# Mutational analysis of a nanobody against an FMN reductase

The target is an NAD(P)H-dependent FMN reductase from Pseudochrobactrum. The site combines helical surface with a neighbouring stretch of loop and strand, and the binder is a 126-residue nanobody. All structures and binding changes described here are computed, not measured in the laboratory.

Target sequence: MPKLYTIICATRSARHGDKFAKWFNDFAAANSDFDAELVDLAEVKLPFFDESTHPRAQKYEHEHTKKWSKLIDAGDAFVFVIPEYNYSPPAEFFNAVNFLNTEWNYKPAAIMSYGGVSGGLRSAQVARSHLSTLRMMPLPEGIPLPNYPQFLNENGEFVATEMVEASAKTVLAELKVWNDGLQTIRNK

Starting nanobody: QVQLQESGGGLVQAGGSLRLSCAASGSILSGYAMGWYRQAPGKEREFVAGIIDPDNIDYADSVKGRFTISRDNAKNTVYLQMNSLKPEDTAVYYCAVLAGVATAFLLGLERYAAYWGQGTQVTVSS

A model of the two together, with the target as the first chain:
Amino acid sequence: MPKLYTIICATRSARHGDKFAKWFNDFAAANSDFDAELVDLAEVKLPFFDESTHPRAQKYEHEHTKKWSKLIDAGDAFVFVIPEYNYSPPAEFFNAVNFLNTEWNYKPAAIMSYGGVSGGLRSAQVARSHLSTLRMMPLPEGIPLPNYPQFLNENGEFVATEMVEASAKTVLAELKVWNDGLQTIRNK
Amino acid sequence: QVQLQESGGGLVQAGGSLRLSCAASGSILSGYAMGWYRQAPGKEREFVAGIIDPDNIDYADSVKGRFTISRDNAKNTVYLQMNSLKPEDTAVYYCAVLAGVATAFLLGLERYAAYWGQGTQVTVSS
């Protein structure tokens, strides 16, 4: 079964992305052939980028980088769960992605974004542009959560709507299509 | 459950104008991609116009400059203003909401339509 990582990219204590990512990870495990695993950047705890050599060389000095490299290298497909901070992804997203290079190559990625009226779509576009430089296939499909408080019940729990579920199914189908093709490149 | 209801169709002379409305109920659809499609007798359904937000809009080439899509999020409604109508615009017009569409480039692809309205007839006499 191909490995799908759902990555929680906001790390502040008052974040909401952990609920959304947990839901998607459970949904993927139940509704796809992916081996779904949740990754929380708050638990990975990368410092600001501190490698002395370009990541392309894979000459990592620090244990946090080696562990991060090993985890990501084992992944086949990715979903990044991102808020929209000033039209952009949070700093944690860029830092974590920039630590590595070839570990990302030839792997599909999708964005689950959240925010106000636009559902984080501007942040999602910034993320796609960034990920493309790492030879990833960032999907044009995505899972927007517009006006995201509407998805939280009285207990603060995430309740997916029909549109969220339909969007998640679309993304999972496209991640499979792209991974099936890109896997042949990775195994060259 | 998401339901979509089109209105505003009718008979109009060539060169005239109509405004179609698509009212959504059962869910707030602001932020989700929505589109208009049409099907003439004996033809396959084709894309007309789609919208995510004011910066992410797409039109079929055959209607560019004549039709304008817009939305009013407070009313949960999408509009299609159709000007300079031609007999070849005669069709049943359907509204749809699209799932998983996060970029304007996907707006023309019917396969992303998750829910459809029942359609409204537009007839343009010569």
């Amino acid at each position: 079964m191909p490995k799908l990582y759902t990555i929680i990219c906001a790390t502040r204590s008052a974040r909401h992305g952990d609920k959304f990512a947990k839901w998607f990870n459970d949904f993927a495990a139940a509704n796809s052939d992916f081996d779904a695993e949740l990754v929380d950047l708050a638990e990975v705890k990368l410092p600001f980028f501190d490698e002395s050599t370009h990541p392309r060389a894979q000459k990592y000095e620090h244990e946090h980088t080696k562990k991060w490299s090993k985890l990501i290298d084992a992944g086949d497909a990715f979903v990044f769960v991102i808020p929209e901070y000033n039209y952009s992804p949070p700093a944690e997203f860029f830092n974590a992605v920039n630590f590595l290079n070839t570990e990302w190559n030839y792997k599909p990625a999708a964005i689950m974004s959240y925010g106000g009226v636009s559902g984080g779509l501007r942040s999602a576009q910034v993320a796609r542009s960034h990920l493309s430089t790492l030879r990833m296939m960032p999907l044009p499909e995505g899972i927007p959560l517009p006006n995201y408080p509407q998805f939280l019940n009285e207990n603060g729990e995430f309740v997916a709507t029909e549109m969220v579920e339909a969007s998640a199914k679309t993304v999972l189908a496209e991640l499979k299509v792209w991974n099936d093709g890109l896997q042949t490149i990775r195994n060259k | 459950q998401v339901q979509l209801q089109e209105s505003g169709g009718g008979l109009v002379q060539a060169g005239g104008s109509l405004r179609l409305s698509c009212a959504a109920s059962g869910s707030i659809l602001s932020g989700y991609a929505m589109g208009w499609y049409r099907q003439a007798p004996g033809k396959e359904r084709e894309f007309v116009a789609g919208i995510i937000d004011p910066d992410n809009i797409d039109y079929a080439d055959s209607v560019k400059g004549r039709f304008t899509i817009s939305r009013d999020n407070a009313k949960n409604t999408v509009y299609l203003q159709m000007n300079s109508l031609k007999p070849e615009d005669t069709a049943v017009y359907y509204c749809a909401v699209l799932a998983g569409v996060a970029t304007a480039f996907l707006l023309g692809l019917e396969r992303y339509a998750a829910y459809w309205g029942q359609g409204t007839q537009v007839t343009v006499s010569s």

Numbering is sequential along each chain and follows no antibody scheme. Initially, the binder's CDR3 lies against target Pro140 to Gly142 and the helical residues from Glu162 to Glu174. Tyr32 in CDR1 meets target Pro144, Pro146 and Met163, while the binder's N-terminus contacts target Glu162. Each trial mutates the binder and is compared with the parent sequence, the best design up to that point.

## Trial 1

Mutating glycine 100 to proline and leucine 106 to tyrosine, both in CDR3, makes the modelled interaction much weaker. In the parent, the Gly100 backbone hydrogen-bonds to target Gly142 and Ser167, and Leu106 rests on target Pro140 and Glu141. The variant cannot be placed reliably. Proline restricts the backbone and lacks an amide hydrogen, which could disrupt those bonds, although the tyrosine may also contribute.

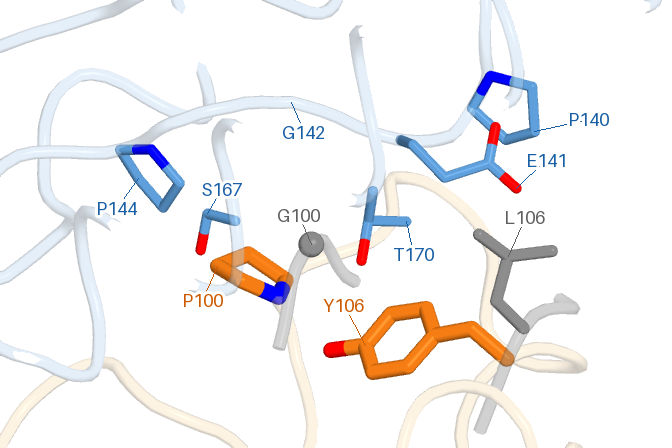
Glycine 100 to proline and leucine 106 to tyrosine, with old side chains gray, new ones orange and target residues, including Pro140, Gly142 and Ser167, blue. The close-ups each come from a single predicted structure, whose polar contacts are dashed; the description keeps to bonds found in a majority of the models.

## Trial 2

With tyrosine 32 to leucine in CDR1 and leucine 98 to isoleucine in CDR3, the modelled interface deteriorates sharply. No dependable binding geometry emerges. Leu98 only grazes target Met163, so losing the Tyr32 ring against Pro144, Pro146 and Met163 seems the likelier cause.

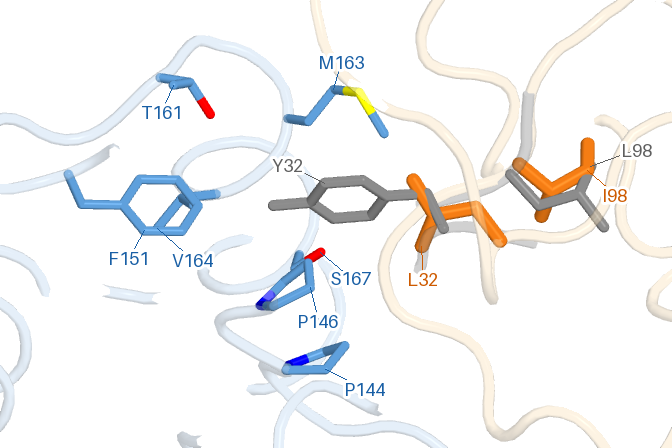
Tyrosine 32 to leucine and leucine 98 to isoleucine, near target Pro144, Pro146 and Met163.

## Trial 3

Serine 30 to valine in CDR1 and alanine 99 to isoleucine in CDR3 greatly weaken the modelled interaction. Ser30 only brushes target Pro146 and Asn147, whereas Ala99 sits against target Ala166. Isoleucine may be too bulky beside this helix, but the variant's placement is too uncertain to tell.

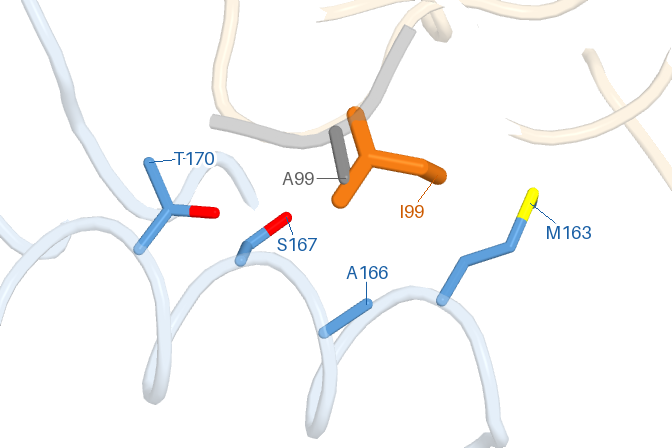
Alanine 99 to isoleucine, near target Ala166, Ser167 and Thr170.

## Trial 4

After isoleucine 28 to glutamine in CDR1 and alanine 102 to threonine in CDR3, the modelled interaction gets stronger. Residue 28 scarcely reaches target Gln150 in either form. Where Ala102 makes only glancing contacts, Thr102 packs against target Leu121, Gly142 and Pro144 and hydrogen-bonds to Arg128 and the Pro140 backbone. Its methyl and hydroxyl groups suit this mixed surface and probably explain the gain, though it is not tested alone. Both mutations enter the parent sequence.

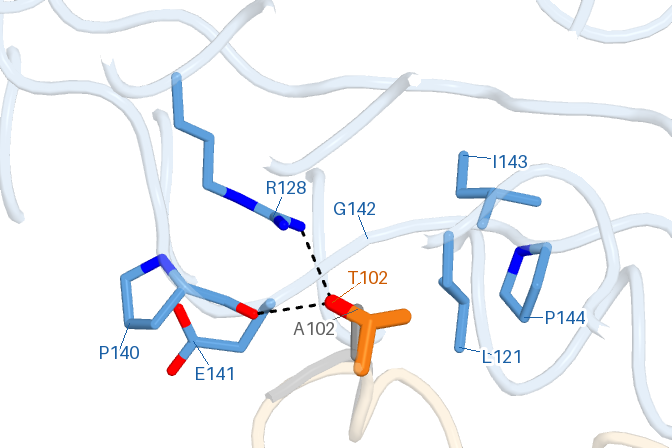
Alanine 102 to threonine, near target Leu121, Arg128 and Pro140.

## Trial 5

Threonine 102 to alanine and threonine 103 to alanine, both in CDR3, leave the modelled interaction much weaker. Position 102 loses its hydrogen bonds and close packing, and position 103 retains only slight contact with target Pro140. The parent's hydrogen bond from binder Tyr32 to the target Pro144 backbone also disappears. Alanines appear too small to maintain this patch.

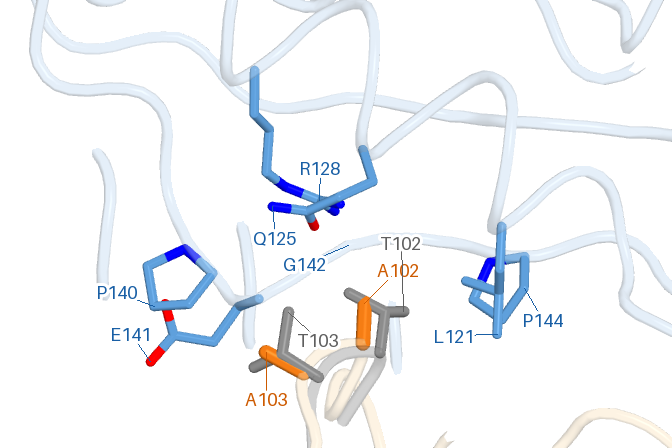
Threonines 102 and 103 to alanine, near target Leu121, Arg128 and Pro140.

## Trial 6

When CDR3 takes alanine 99 to glutamate and glycine 100 to glutamate, the modelled interface deteriorates severely. The parent's backbone here hydrogen-bonds to target Gly142, Ser167 and Thr170, while the variant has no reliable placement. So close an approach probably leaves little room for long, charged side chains.

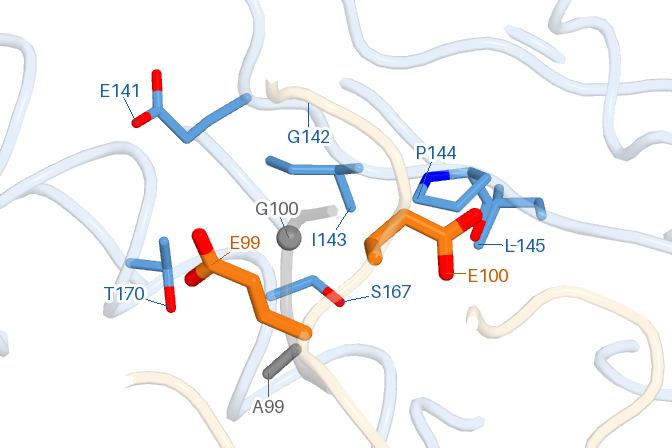
Alanine 99 and glycine 100 to glutamate, overlaid on the parent's pose near target Gly142, Ser167 and Thr170.

## Trial 7

Threonine 102 to serine and threonine 103 to valine weaken the modelled interaction. Val103 preserves the packing against target Pro140, but Ser102 makes only marginal contacts, without the hydrogen bonds to target Arg128 and Pro140. A hydroxyl alone seems insufficient: threonine's methyl group may both fill space and orient it.

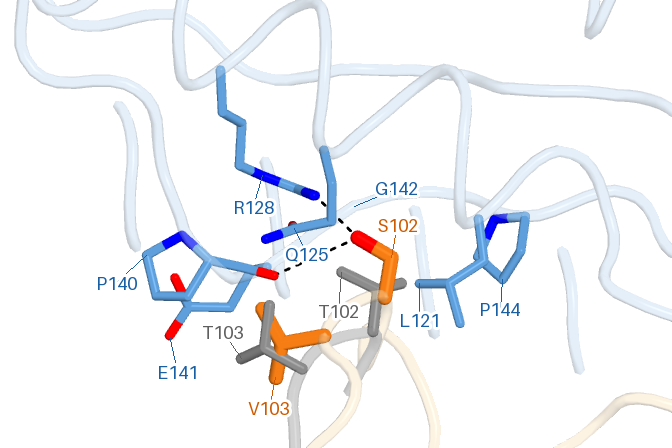
Threonine 102 to serine and threonine 103 to valine, near target Leu121, Arg128 and Pro140.

## Trial 8

Tyrosine 32 to serine makes the modelled interaction far weaker. Tyr32 covers target Pro144, Pro146 and Met163 and hydrogen-bonds to the Pro144 backbone, whereas the variant cannot be positioned with confidence. Serine is presumably too short and polar for this hydrophobic patch.

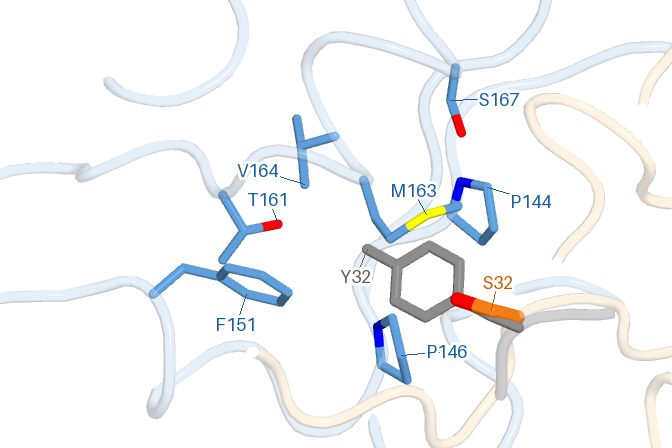
Tyrosine 32 to serine, near target Pro144, Pro146 and Met163.

## Trial 9

With tyrosine 32 to phenylalanine and glycine 100 to asparagine, the modelled interface deteriorates greatly. Phenylalanine lacks the hydroxyl available to bond with the target Pro144 backbone, and asparagine may crowd target Gly142 and Ser167. The new geometry is uncertain, and the two effects cannot be separated.

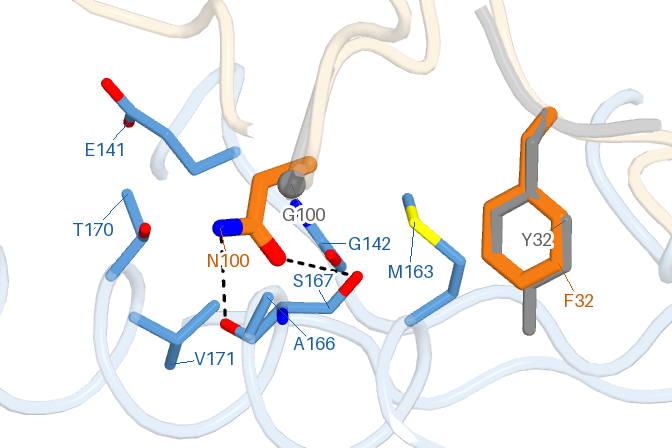
Glycine 100 to asparagine and tyrosine 32 to phenylalanine, near target Gly142, Met163 and Ser167.

## Trial 10

Glycine 100 to histidine and threonine 102 to tryptophan give a much weaker modelled interaction. No trustworthy arrangement is predicted. Both place rings where small CDR3 residues fit closely around target Gly142, so crowding is a plausible cause.

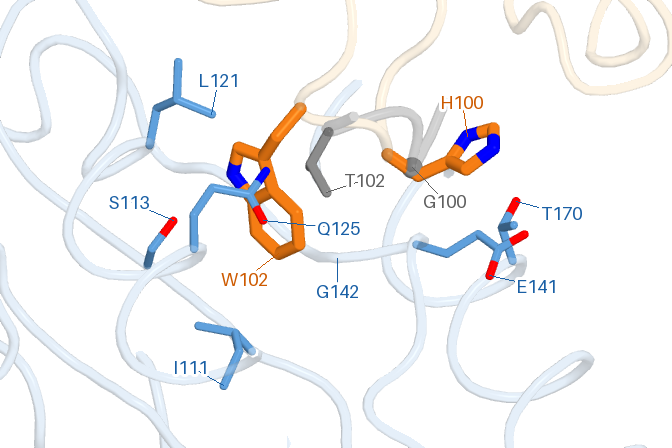
Threonine 102 to tryptophan and glycine 100 to histidine, near target Leu121, Gln125 and Gly142.

## Trial 11

On mutation of leucine 98 to tryptophan in CDR3, the modelled interaction gets weaker. Either side chain only skims target Met163, and binder Tyr112 gains a hydrogen bond to target Glu174. The contacts do not explain the decline.

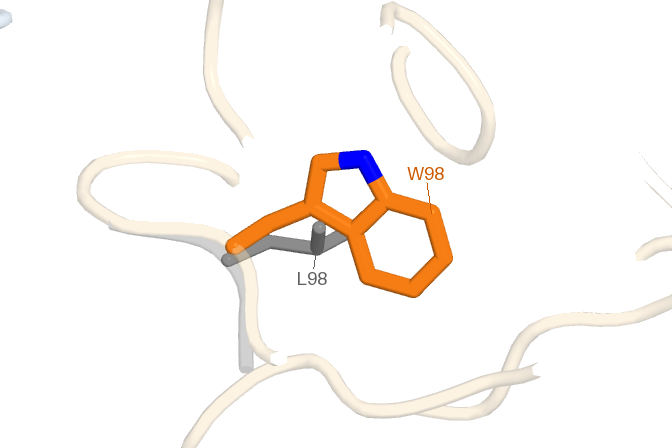
Leucine 98 to tryptophan, with no target residue close enough to draw.

## Trial 12

With threonine 103 to valine and tyrosine 115 to phenylalanine, both in CDR3, the modelled interface improves. The contacts stay the same, with residue 103 against target Pro140 and residue 115 against target Glu162 and Met163. Each mutation removes a hydroxyl that makes no hydrogen bond to the target in the parent, which may make burial easier. Both are carried forward.

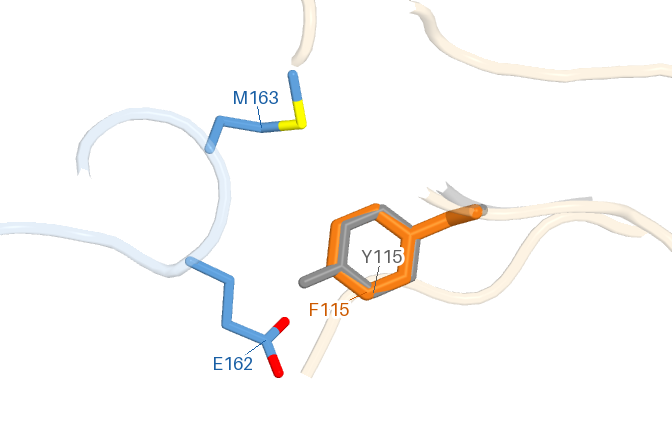
Tyrosine 115 to phenylalanine, near target Glu162 and Met163.

## Trial 13

Tyrosine 32 to tryptophan and leucine 98 to arginine sharply weaken the modelled interaction. The variant's position is unresolved. The larger ring may fit poorly against target Pro144, Pro146 and Met163, while arginine brings charge to a position that lightly touches nonpolar Met163.

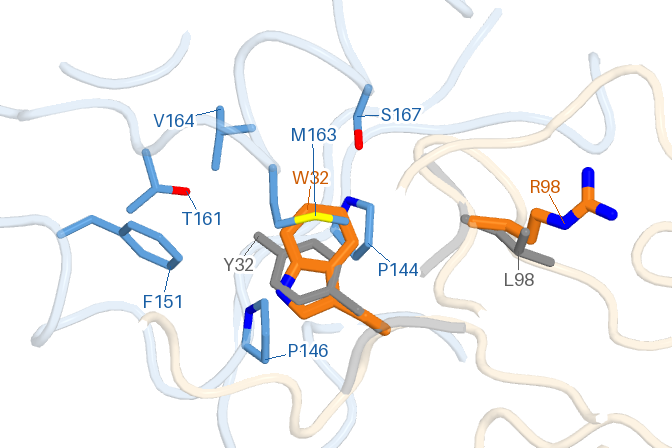
Tyrosine 32 to tryptophan and leucine 98 to arginine, near target Pro144, Pro146 and Met163.

## Trial 14

After alanine 104 to glycine in CDR3, the modelled interface deteriorates. Neither residue contacts the target consistently, yet binder Leu106 leaves target Pro140 and Glu141, and binder Arg111 loses its salt bridge to target Glu174. New contacts from binder Leu29 and Tyr112, to target Met163 and Glu174 respectively, apparently fail to compensate. Glycine may loosen the loop.

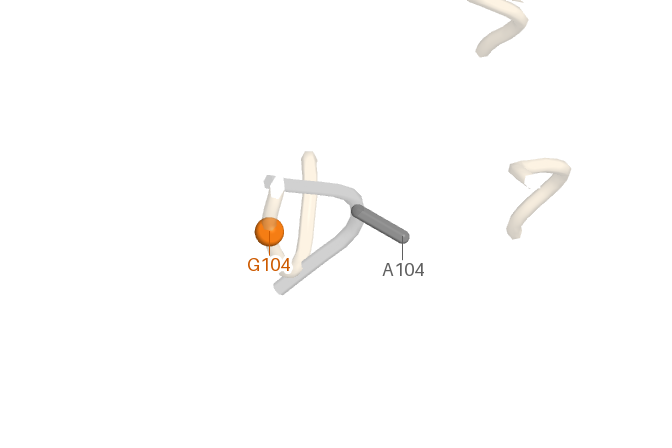
Alanine 104 to glycine, with the parent overlaid on the new pose and no target residue close enough to draw.

## Trial 15

Tyrosine 32 to glutamine makes the modelled interaction weaker. Gln32 keeps contact with target Met163, which binder Val2 and Leu29 now also reach, but loses Pro144 and Pro146. This partial coverage may explain why glutamine costs less than serine.

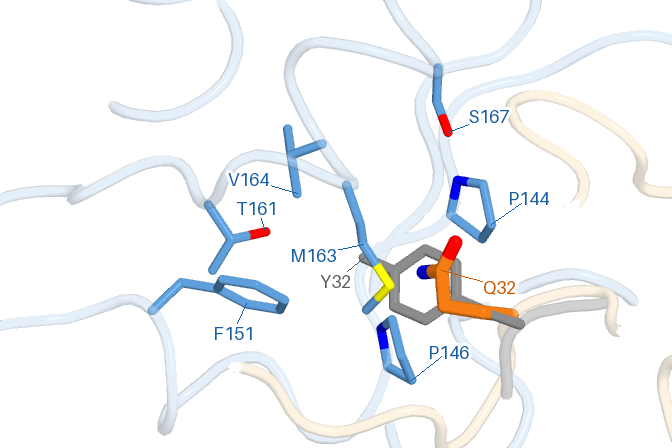
Tyrosine 32 to glutamine, near target Pro144, Pro146 and Met163.

## Trial 16

Leucine 109 to glutamate in CDR3 makes the modelled interaction stronger. Neither residue has a persistent target contact, so direct interactions do not explain the gain. A charged side chain may simply suit a position away from the interface. The mutation is kept.

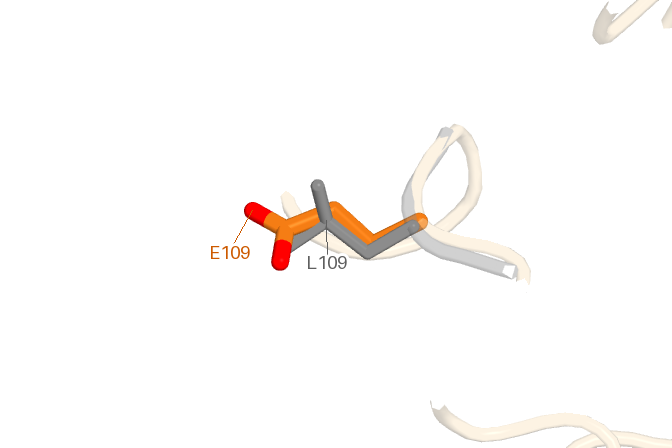
Leucine 109 to glutamate, with no target residue close enough to draw.

## Final design and target preferences

The best design comes from trial 16 and carries Gln28, Thr102, Val103, Glu109 and Phe115. Its modelled interaction is much stronger than that of the starting nanobody, and its interface is predicted with confidence.

Final sequence: QVQLQESGGGLVQAGGSLRLSCAASGSQLSGYAMGWYRQAPGKEREFVAGIIDPDNIDYADSVKGRFTISRDNAKNTVYLQMNSLKPEDTAVYYCAVLAGVTVAFLLGEERYAAFWGQGTQVTVSS

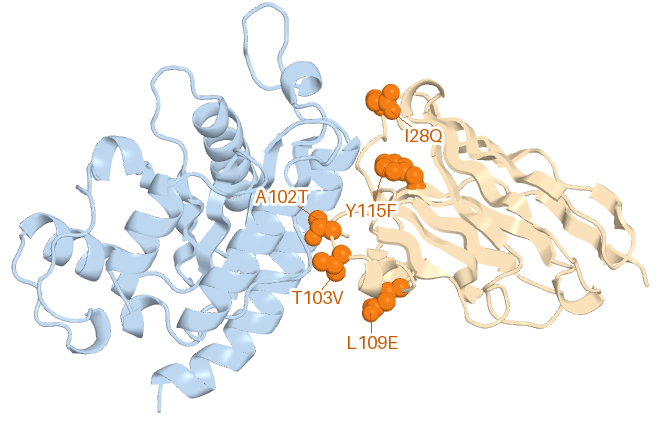
The final complex, with the target pale blue, the binder pale orange and side chains that differ from the start as orange spheres.

The predictions favor small binder residues, Ala99 and Gly100, where the CDR3 backbone bonds to target Gly142, Ser167 and Thr170. They favor threonine at 102 for both packing and hydrogen bonding around target Leu121, Arg128 and Pro140, and tyrosine at 32 to cover target Pro144, Pro146 and Met163. Nonpolar Val103 and Phe115 are favored as a pair, as is glutamate at 109, while binder Leu106, Arg111 and Tyr112 keep their contacts around target Pro140, Glu141 and Glu174.

The predictions argue against replacing Tyr32, shrinking or greatly enlarging Thr102, and adding bulk at 99 or 100, although the evidence at 99, 100 and 102 comes only from paired mutations. Tryptophan at 98 and glycine at 104 are also disfavored, despite making little or no direct contact with the target.